The target was [ribosomal protein bS18]-alanine N-acetyltransferase, a bacterial enzyme that acetylates the N-terminus of a ribosomal protein. Its site comprised two strands and the surrounding helices and loops, which a 122-residue nanobody engaged mainly through CDR3. All structures and binding effects described here were computed, and none was measured.

Target sequence: MTGDDVPAVMELERALFPEDAWSENMLREELGARGRSYVVAETGDALVGYAGLRSVPPEGDVQTMAVARPVWGRGIGRALLAELLDRADRDGVTHMFLEVRDDNPRAQDLYARFGFRQIGVRRGYYKGADAIVMRRVATAGPESGEAEERA

Starting nanobody sequence: EVQLVESGGGLVQPGRSLTLSCAASGFTVSTYIMGWYRQAPGKQRELVALIAGEITRYADSVKGRFTISRDNAKNSIYLQMNSLRPEDTALYYCAKGPNGGRFVGRFSNDYWGQGTQVTVSS

Predicted structure:
Amino acid sequence: MTGDDVPAVMELERALFPEDAWSENMLREELGARGRSYVVAETGDALVGYAGLRSVPPEGDVQTMAVARPVWGRGIGRALLAELLDRADRDGVTHMFLEVRDDNPRAQDLYARFGFRQIGVRRGYYKGADAIVMRRVATAGPESGEAEERA
Amino acid sequence: EVQLVESGGGLVQPGRSLTLSCAASGFTVSTYIMGWYRQAPGKQRELVALIAGEITRYADSVKGRFTISRDNAKNSIYLQMNSLRPEDTALYYCAKGPNGGRFVGRFSNDYWGQGTQVTVSS
């Protein structure tokens, strides 16, 4: 992701997270910040997804990941997560963390396929939903090589 | 305005079937995580089923008996309830969750219907 991608990412961000979208300024700060790695997914010339990694070795966090509705089931979410994990591995991250809503089975299934496991629950953290805290410990694992149709 | 209108509840005998419907307006159901929840008298509200894209998830108590589905042309979701038991007696709610394209936790406004009563009694 470069500064030239930001307008298109912000269109998706506002559409996907209308209640608490990042500002354009927050995203530009993340692109310039140390230990950050942001990627985009494109189909043709259209930007259709994005993801961001915060790397503070030996720990890392999935800061954001989103995929536009028209490309669901084409493996875009899997490709974005695989790229973040590859970059985290190169940075020396051995423990990756994220939070996902308990009412989001699609996201939970994707993370489970990549070796993330639930390590905690924050009851009622979101209005009407729990936060599931998930962790991945770096291994040579089954996250490689599968066709992804639902992410 | 987001609206969710449940229907199809009623009084049925144990072992019978019902189909609940939820007609949505003000948004496209296929874009969002949609769900059925229920609340029995004196109990906390509990998840029954979720649908997000082609992914479905069920509470253990209903797995194999209930099926959630979506009709994009009618902008509706359904709950097929088979082999009904007295313990399935509850007020059933349709819920609109977050955008299905999200893979990280963020705040989202929940939207609920008024509910449709299902009573299973001999």
């Amino acid at each position: 992701m470069t500064g030239d991608d930001v307008p298109a990412v912000m269109e998706l961000e506002r559409a996907l997270f209308p209640e608490d979208a990042w500002s354009e300024n927050m995203l530009r700060e993340e692109l310039g910040a140390r230990g950050r790695s942001y990627v985009v997914a494109e189909t043709g010339d259209a930007l259709v997804g994005y993801a961001g990694l915060r790397s503070v070795p030996p720990e890392g966090d999935v800061q954001t990941m989103a995929v536009a509705r028209p490309v669901w089931g084409r493996g875009i979410g899997r490709a974005l997560l695989a790229e973040l994990l590859d970059r985290a591995d190169r940075d020396g991250v051995t423990h990756m963390f994220l939070e996902v809503r308990d009412d989001n089975p699609r996201a939970q299934d994707l993370y489970a396929r990549f070796g993330f496991r639930q390590i905690g629950v924050r009851r009622g953290y979101y209005k009407g939903a729990d936060a599931i805290v998930m962790r991945r410990v770096a291994t040579a694992g089954p996250e490689s090589g599968e066709a992804e149709e639902r992410a | 305005e987001v609206q969710l209108v449940e229907s199809g509840g009623g009084l049925v005998q144990p072992g019978r079937s019902l189909t609940l419907s939820c007609a949505a307006s003000g948004f496209t159901v296929s874009t969002y995580i949609m769900g059925w929840y229920r609340q029995a008298p004196g109990k906390q509200r509990e998840l029954v089923a979720l649908i997000a894209g082609e992914i479905t998830r069920y509470a253990d108590s209903v797995k194999g008996r209930f099926t959630i589905s979506r009709d994009n042309a009618k902008n509706s979701i359904y709950l097929q309830m088979n082999s009904l038991r007295p313990e399935d007696t509850a007020l059933y709610y349709c819920a609109k969750g977050p955008n299905g394209g999200r893979f990280v936790g963020r705040f989202s406004n929940d939207y609920w219907g008024q509910g449709t009563q299902v009573t299973v009694s001999s």

Residues were numbered sequentially along each chain rather than by an antibody scheme. Each step tested one substitution against the baseline, the best design up to that point.

The first variant placed I33→N in CDR1, and predicted affinity increased relative to the starting design. The isoleucine had rested against target D103 and N104, whereas asparagine hydrogen-bonded to the D103 backbone and to N104. An amide probably suited this polar loop better than a hydrocarbon did. Elsewhere, binder P98 gained contact with target D103, while binder S30 lost its backbone hydrogen bond to target R69 and binder F103 lost contact with target R106. N33 was carried forward.

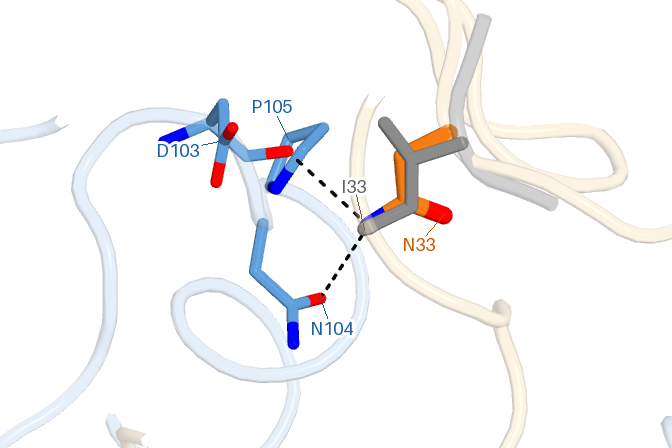
I33→N is shown with the old side chain in gray, the new one in orange and target D103, N104 and P105 in blue. Each close-up shows one of several predicted models, with close polar atoms joined by dashes; the description keeps to bonds found in a majority of the models.

The binder was next changed by R106→L in CDR3, and predicted binding was severely impaired. The arginine had formed a salt bridge with target E13, lain against F17, D20 and W22, and hydrogen-bonded to T64 and the D20 backbone, while its own backbone bonded to target R101. The variant could not be placed reliably, so its contacts were unknown. Leucine lacks the charge and side-chain donors of arginine, a likely reason for the loss.

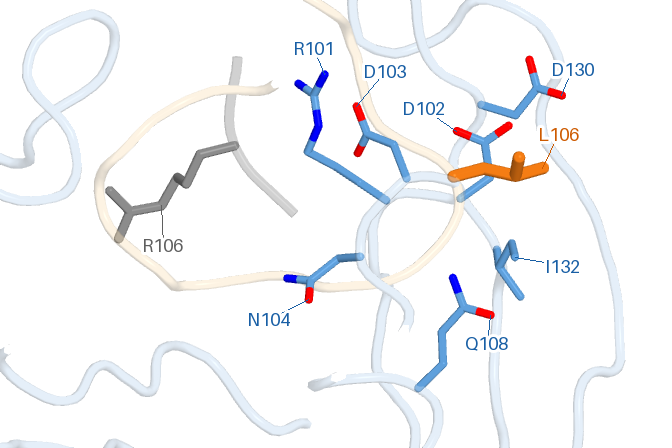
R106→L is overlaid on the baseline pose, with target residues including R101, D102, D103 and N104.

Carrying F107→I in CDR3, the nanobody was predicted to be a much weaker binder than the baseline. The phenylalanine had contacted target D20 and Y126, and its backbone had hydrogen-bonded to D20. No dependable model of the new complex emerged. A flat aromatic ring may have fitted against the target tyrosine in a way that the shorter, branched isoleucine could not.

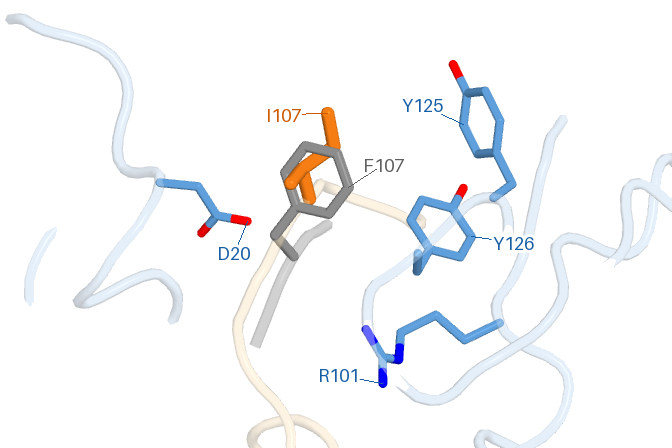
F107→I is shown with target D20, R101, Y125 and Y126.

With R106→H on the binder, computed affinity fell far below the baseline. The binding arrangement was again uncertain. Histidine can form hydrogen bonds, but it is shorter than arginine and mostly neutral, so it probably could not replace the salt bridge to target E13 while also reaching T64 and W22.

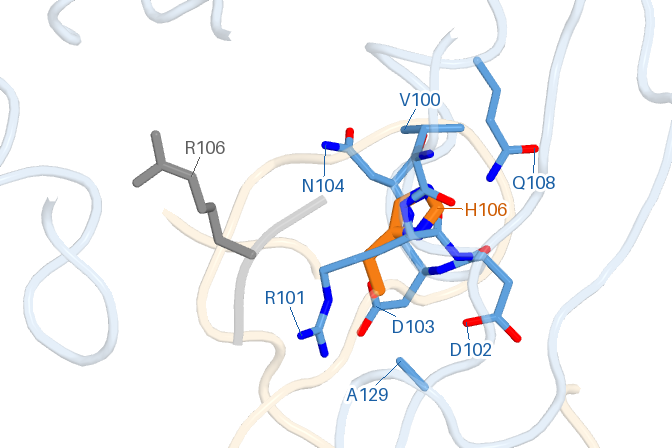
R106→H is superimposed on the baseline pose, with target residues including V100, R101, D103 and N104.

The substitution F103→W in CDR3 brought a large impairment of predicted binding. The phenylalanine had sat among target M65, V67, A107 and L110, with its backbone hydrogen-bonded to the M65 backbone and to target Y111. The tryptophan variant had no well-defined position on the target. Its larger ring may have exceeded the space in this hydrophobic pocket between strand and helix.

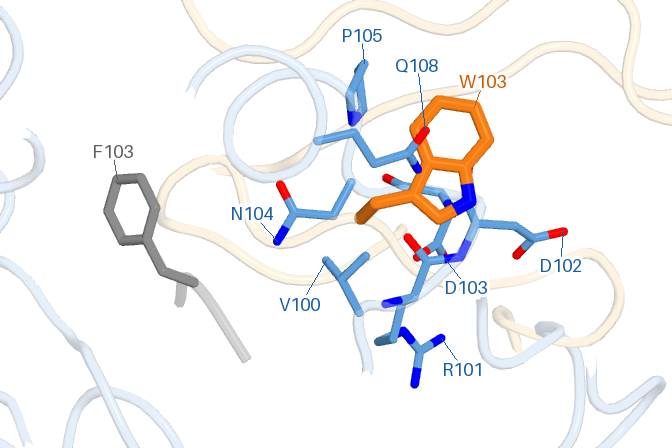
F103→W is laid onto the baseline pose, with target residues including R101, D103, N104 and P105.

Bearing R102→E in CDR3, the nanobody was expected to bind more strongly than the baseline. Glutamate gave up the arginine's salt bridge with target E19 and its hydrogen bond to the L16 backbone, but kept the contact with F17 and the backbone bond to N104. Nearby, binder V104 gained packing against target V62 and Q63, and binder F107 against target Y125. The contacts of position 102 alone did not explain the gain, which may have come from better seating of the loop. E102 joined N33 in the baseline.

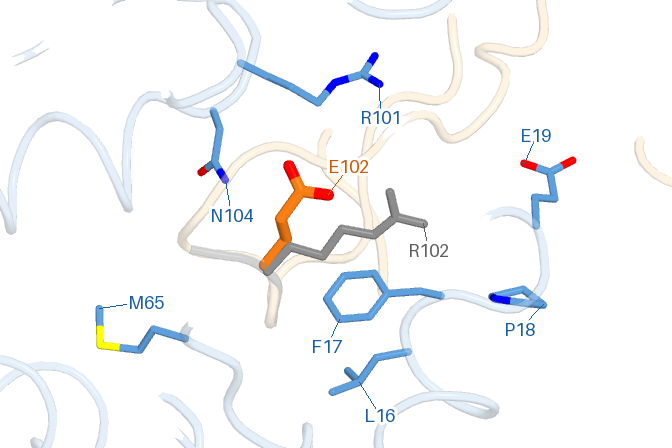
R102→E is shown with target residues including L16, F17, E19 and N104.

The next variant placed G100→V in CDR3, and predicted affinity decreased sharply. Valine kept the glycine's backbone hydrogen bond to target R106 and added packing against target W72 and R106, while binder T31 lost contact with target R69. The added packing thus brought no net benefit, possibly because a branched side chain strained the loop where glycine had left it free.

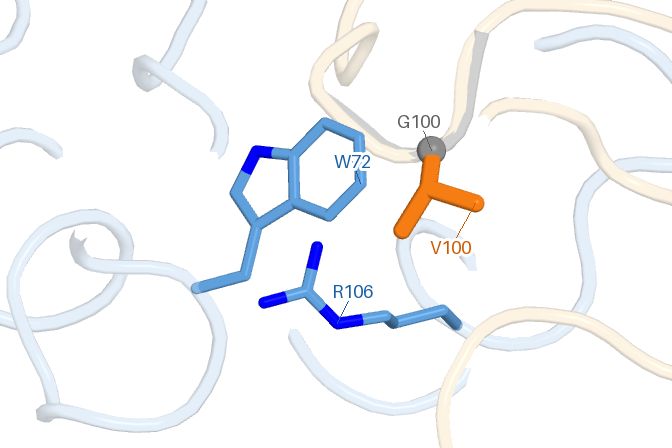
G100→V is shown beside target W72 and R106.

The binder was then changed by D110→R in CDR3, and modelled binding was enhanced. The aspartate had formed a salt bridge with target R101 and touched G128, but lay close to the like-charged D103. Arginine formed salt bridges with target D102 and D103, rested against D103 and A129, and hydrogen-bonded to the G128 backbone. Binder S108 also gained a hydrogen bond to target R101. Complementing the acidic pair apparently outweighed placing a positive charge near R101, and R110 was retained alongside N33 and E102.

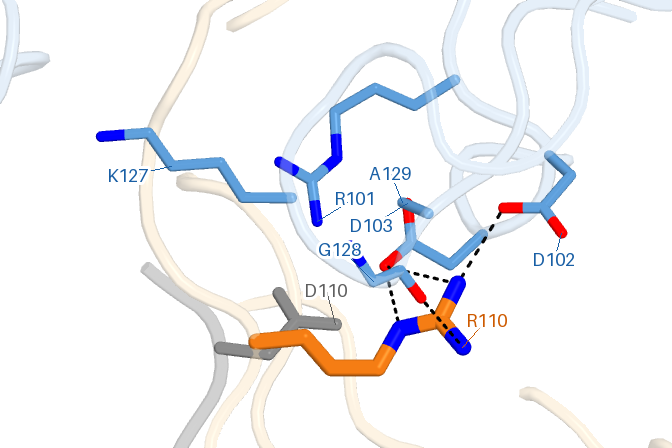
D110→R is shown with target R101, D102, D103, K127, G128 and A129.

Carrying R106→S, the nanobody was predicted to be a weaker binder than this new baseline. Serine preserved the contact with target F17 and the backbone bond to R101, but lost the E13 salt bridge, the T64 hydrogen bond and the packing against W22. The bond from binder S108 to target R101 also disappeared. As with leucine and histidine, the result suggested that this position needed both length and positive charge.

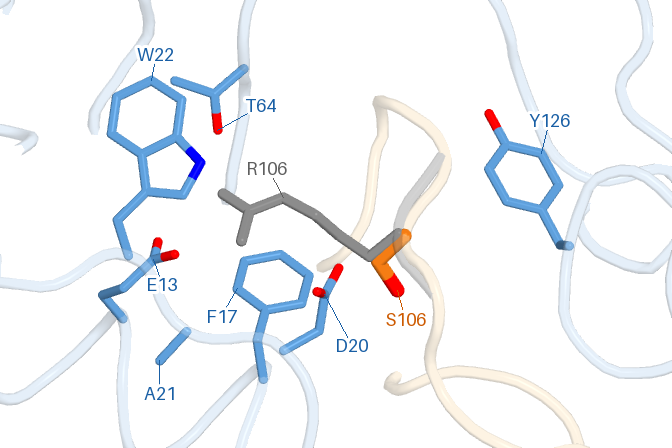
R106→S is shown with target residues including E13, F17, W22 and T64.

When G100→V was tested on the baseline that now contained R110, computed affinity decreased. Valine again lay against target W72 and R106, but this time the backbone hydrogen bond to R106 was lost. Binder P98, N99 and Y111 gained contacts with target N104, W72 and E19, respectively. Meanwhile, binder N33 lost its bond to the target D103 backbone, and binder A52 parted from target P105. Accommodating valine appeared to disturb other parts of the interface in both backgrounds.

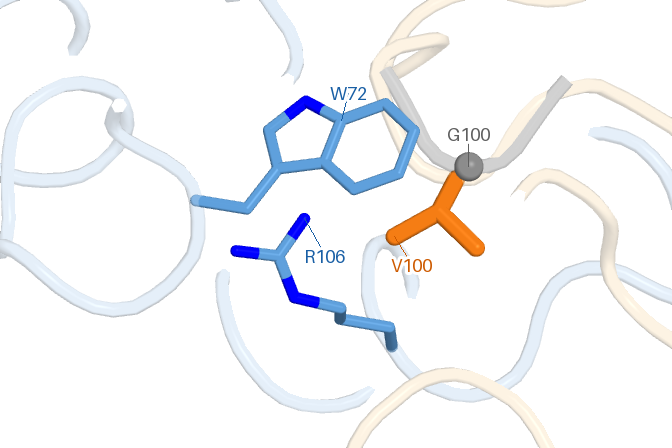
G100→V is shown with target residues W72 and R106.

Changing the binder by E102→Y led to a marked impairment of predicted binding. Like glutamate, tyrosine touched target F17 and kept the backbone hydrogen bond to N104. The contacts therefore offered no explanation for the loss.

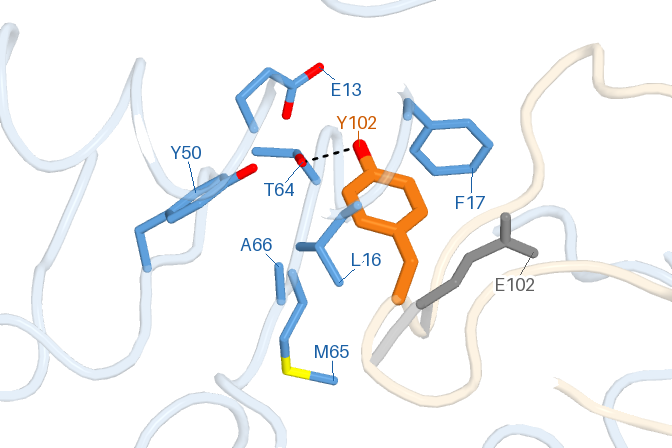
E102→Y is shown with target residues including E13, L16, F17 and M65.

With R57→W in CDR2, the nanobody was expected to bind far more weakly than the baseline. Tryptophan maintained the packing against target P105 but could not replace the arginine's salt bridge with D109. Binder N33 lost its bond to the target D103 backbone, and binder L50 and A52 lost contact with target D103 and P105, respectively, although binder R110 gained packing against target G128. Both the missing charge pair and displacement of neighbors by the bulky ring may have contributed.

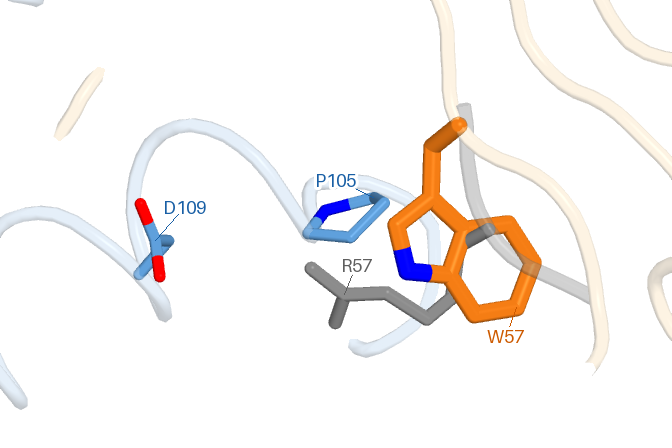
R57→W is shown next to target P105 and D109.

Another variant placed P98→D in CDR3, and modelled affinity dropped steeply. The proline had lain against target R101 and D103, but the variant's position on the target could not be established. Aspartate may have been repelled by D103, and removing the proline ring may also have loosened the start of the loop.

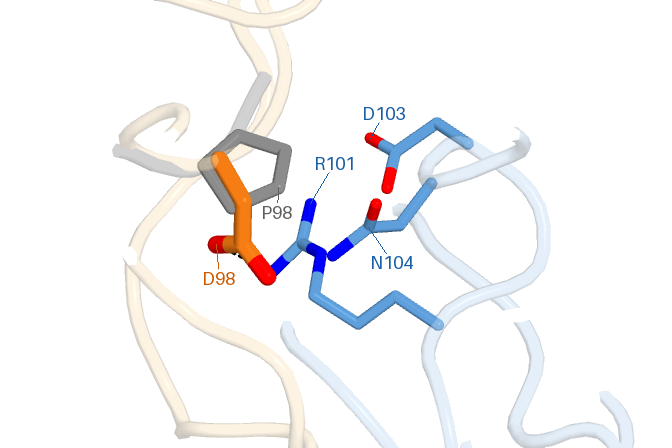
P98→D is shown with target R101, D103 and N104.

The binder was changed by G100→A, with essentially no net effect on predicted binding. Alanine kept the backbone hydrogen bond to target R106 and added contact with W72, while binder Y111 gained packing against target E19. The position seemed to accommodate a methyl group more readily than the branched side chain of valine. Glycine remained in the baseline.

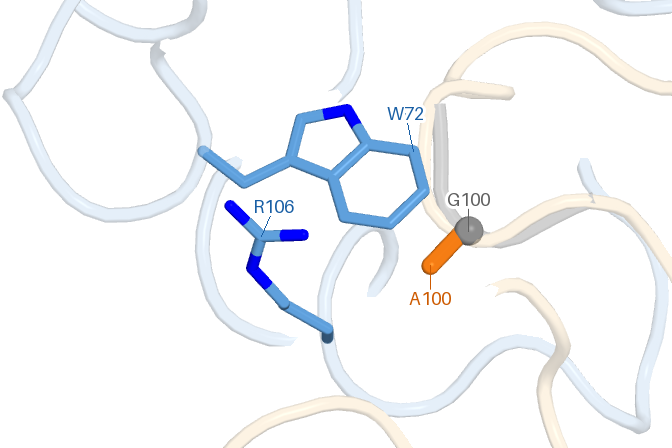
G100→A is shown beside target W72 and R106.

Carrying V104→D in CDR3, the nanobody was predicted to be a much weaker binder than the baseline. Valine had covered target V62, Q63 and T64, whereas aspartate retained only T64 and added a backbone-to-backbone hydrogen bond with M65. Binder S108 lost its bond to target R101. New contacts from binder R110 to target K127 and G128, and from binder Y111 to target E19, did not compensate. The likely cost was burying a charge against a strand that had held a nonpolar side chain.

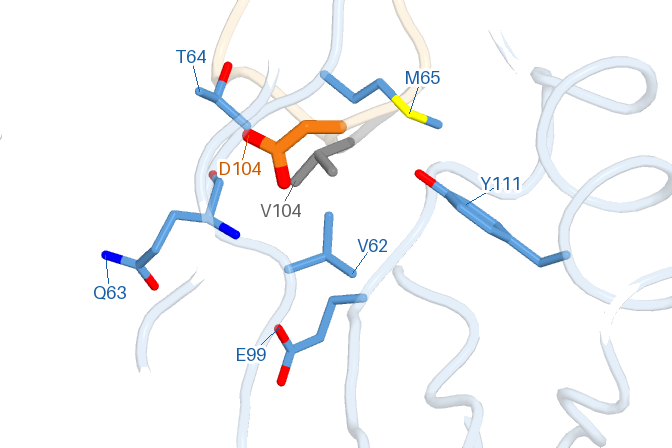
V104→D is shown with target V62, Q63, T64, M65, E99 and Y111.

The best design overall carried I33→N/R102→E/D110→R. It ranked far above the starting design in predicted binding, and its interface was modelled with confidence.

Final nanobody sequence: EVQLVESGGGLVQPGRSLTLSCAASGFTVSTYNMGWYRQAPGKQRELVALIAGEITRYADSVKGRFTISRDNAKNSIYLQMNSLRPEDTALYYCAKGPNGGEFVGRFSNRYWGQGTQVTVSS

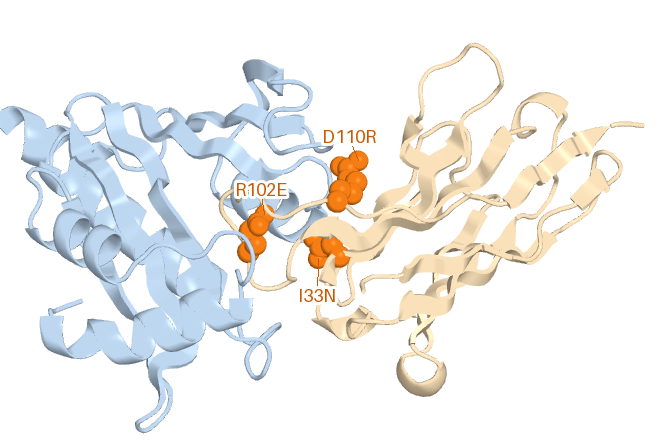
The whole final complex is shown with the target in pale blue, the binder in pale orange and the side chains that differ from the start as orange spheres.

Taken together, the predictions favored a binder whose CDR3 carried the interface through closely fitted side chains. These were F103 in the pocket of target M65, V67, A107 and L110, a nonpolar V104 against target V62 to T64, and an aromatic F107 beside target Y125 and Y126. Binder R106, which paired with target E13, outperformed every replacement tried. The loop also did best with proline at 98, glycine or alanine at 100, and glutamate at 102, although the reason for that last preference remained unclear.

Around this core, the predictions favored polar partners for the target's polar and acidic surface: asparagine at binder position 33 for target D103 and N104, arginine at 110 for target D102 and D103, and arginine at 57 for target D109. They disfavored tryptophan at binder positions 57 and 103, tyrosine at 102, branched side chains at 100 and 107, aspartate at 98 and 104, and shorter, uncharged residues at 106.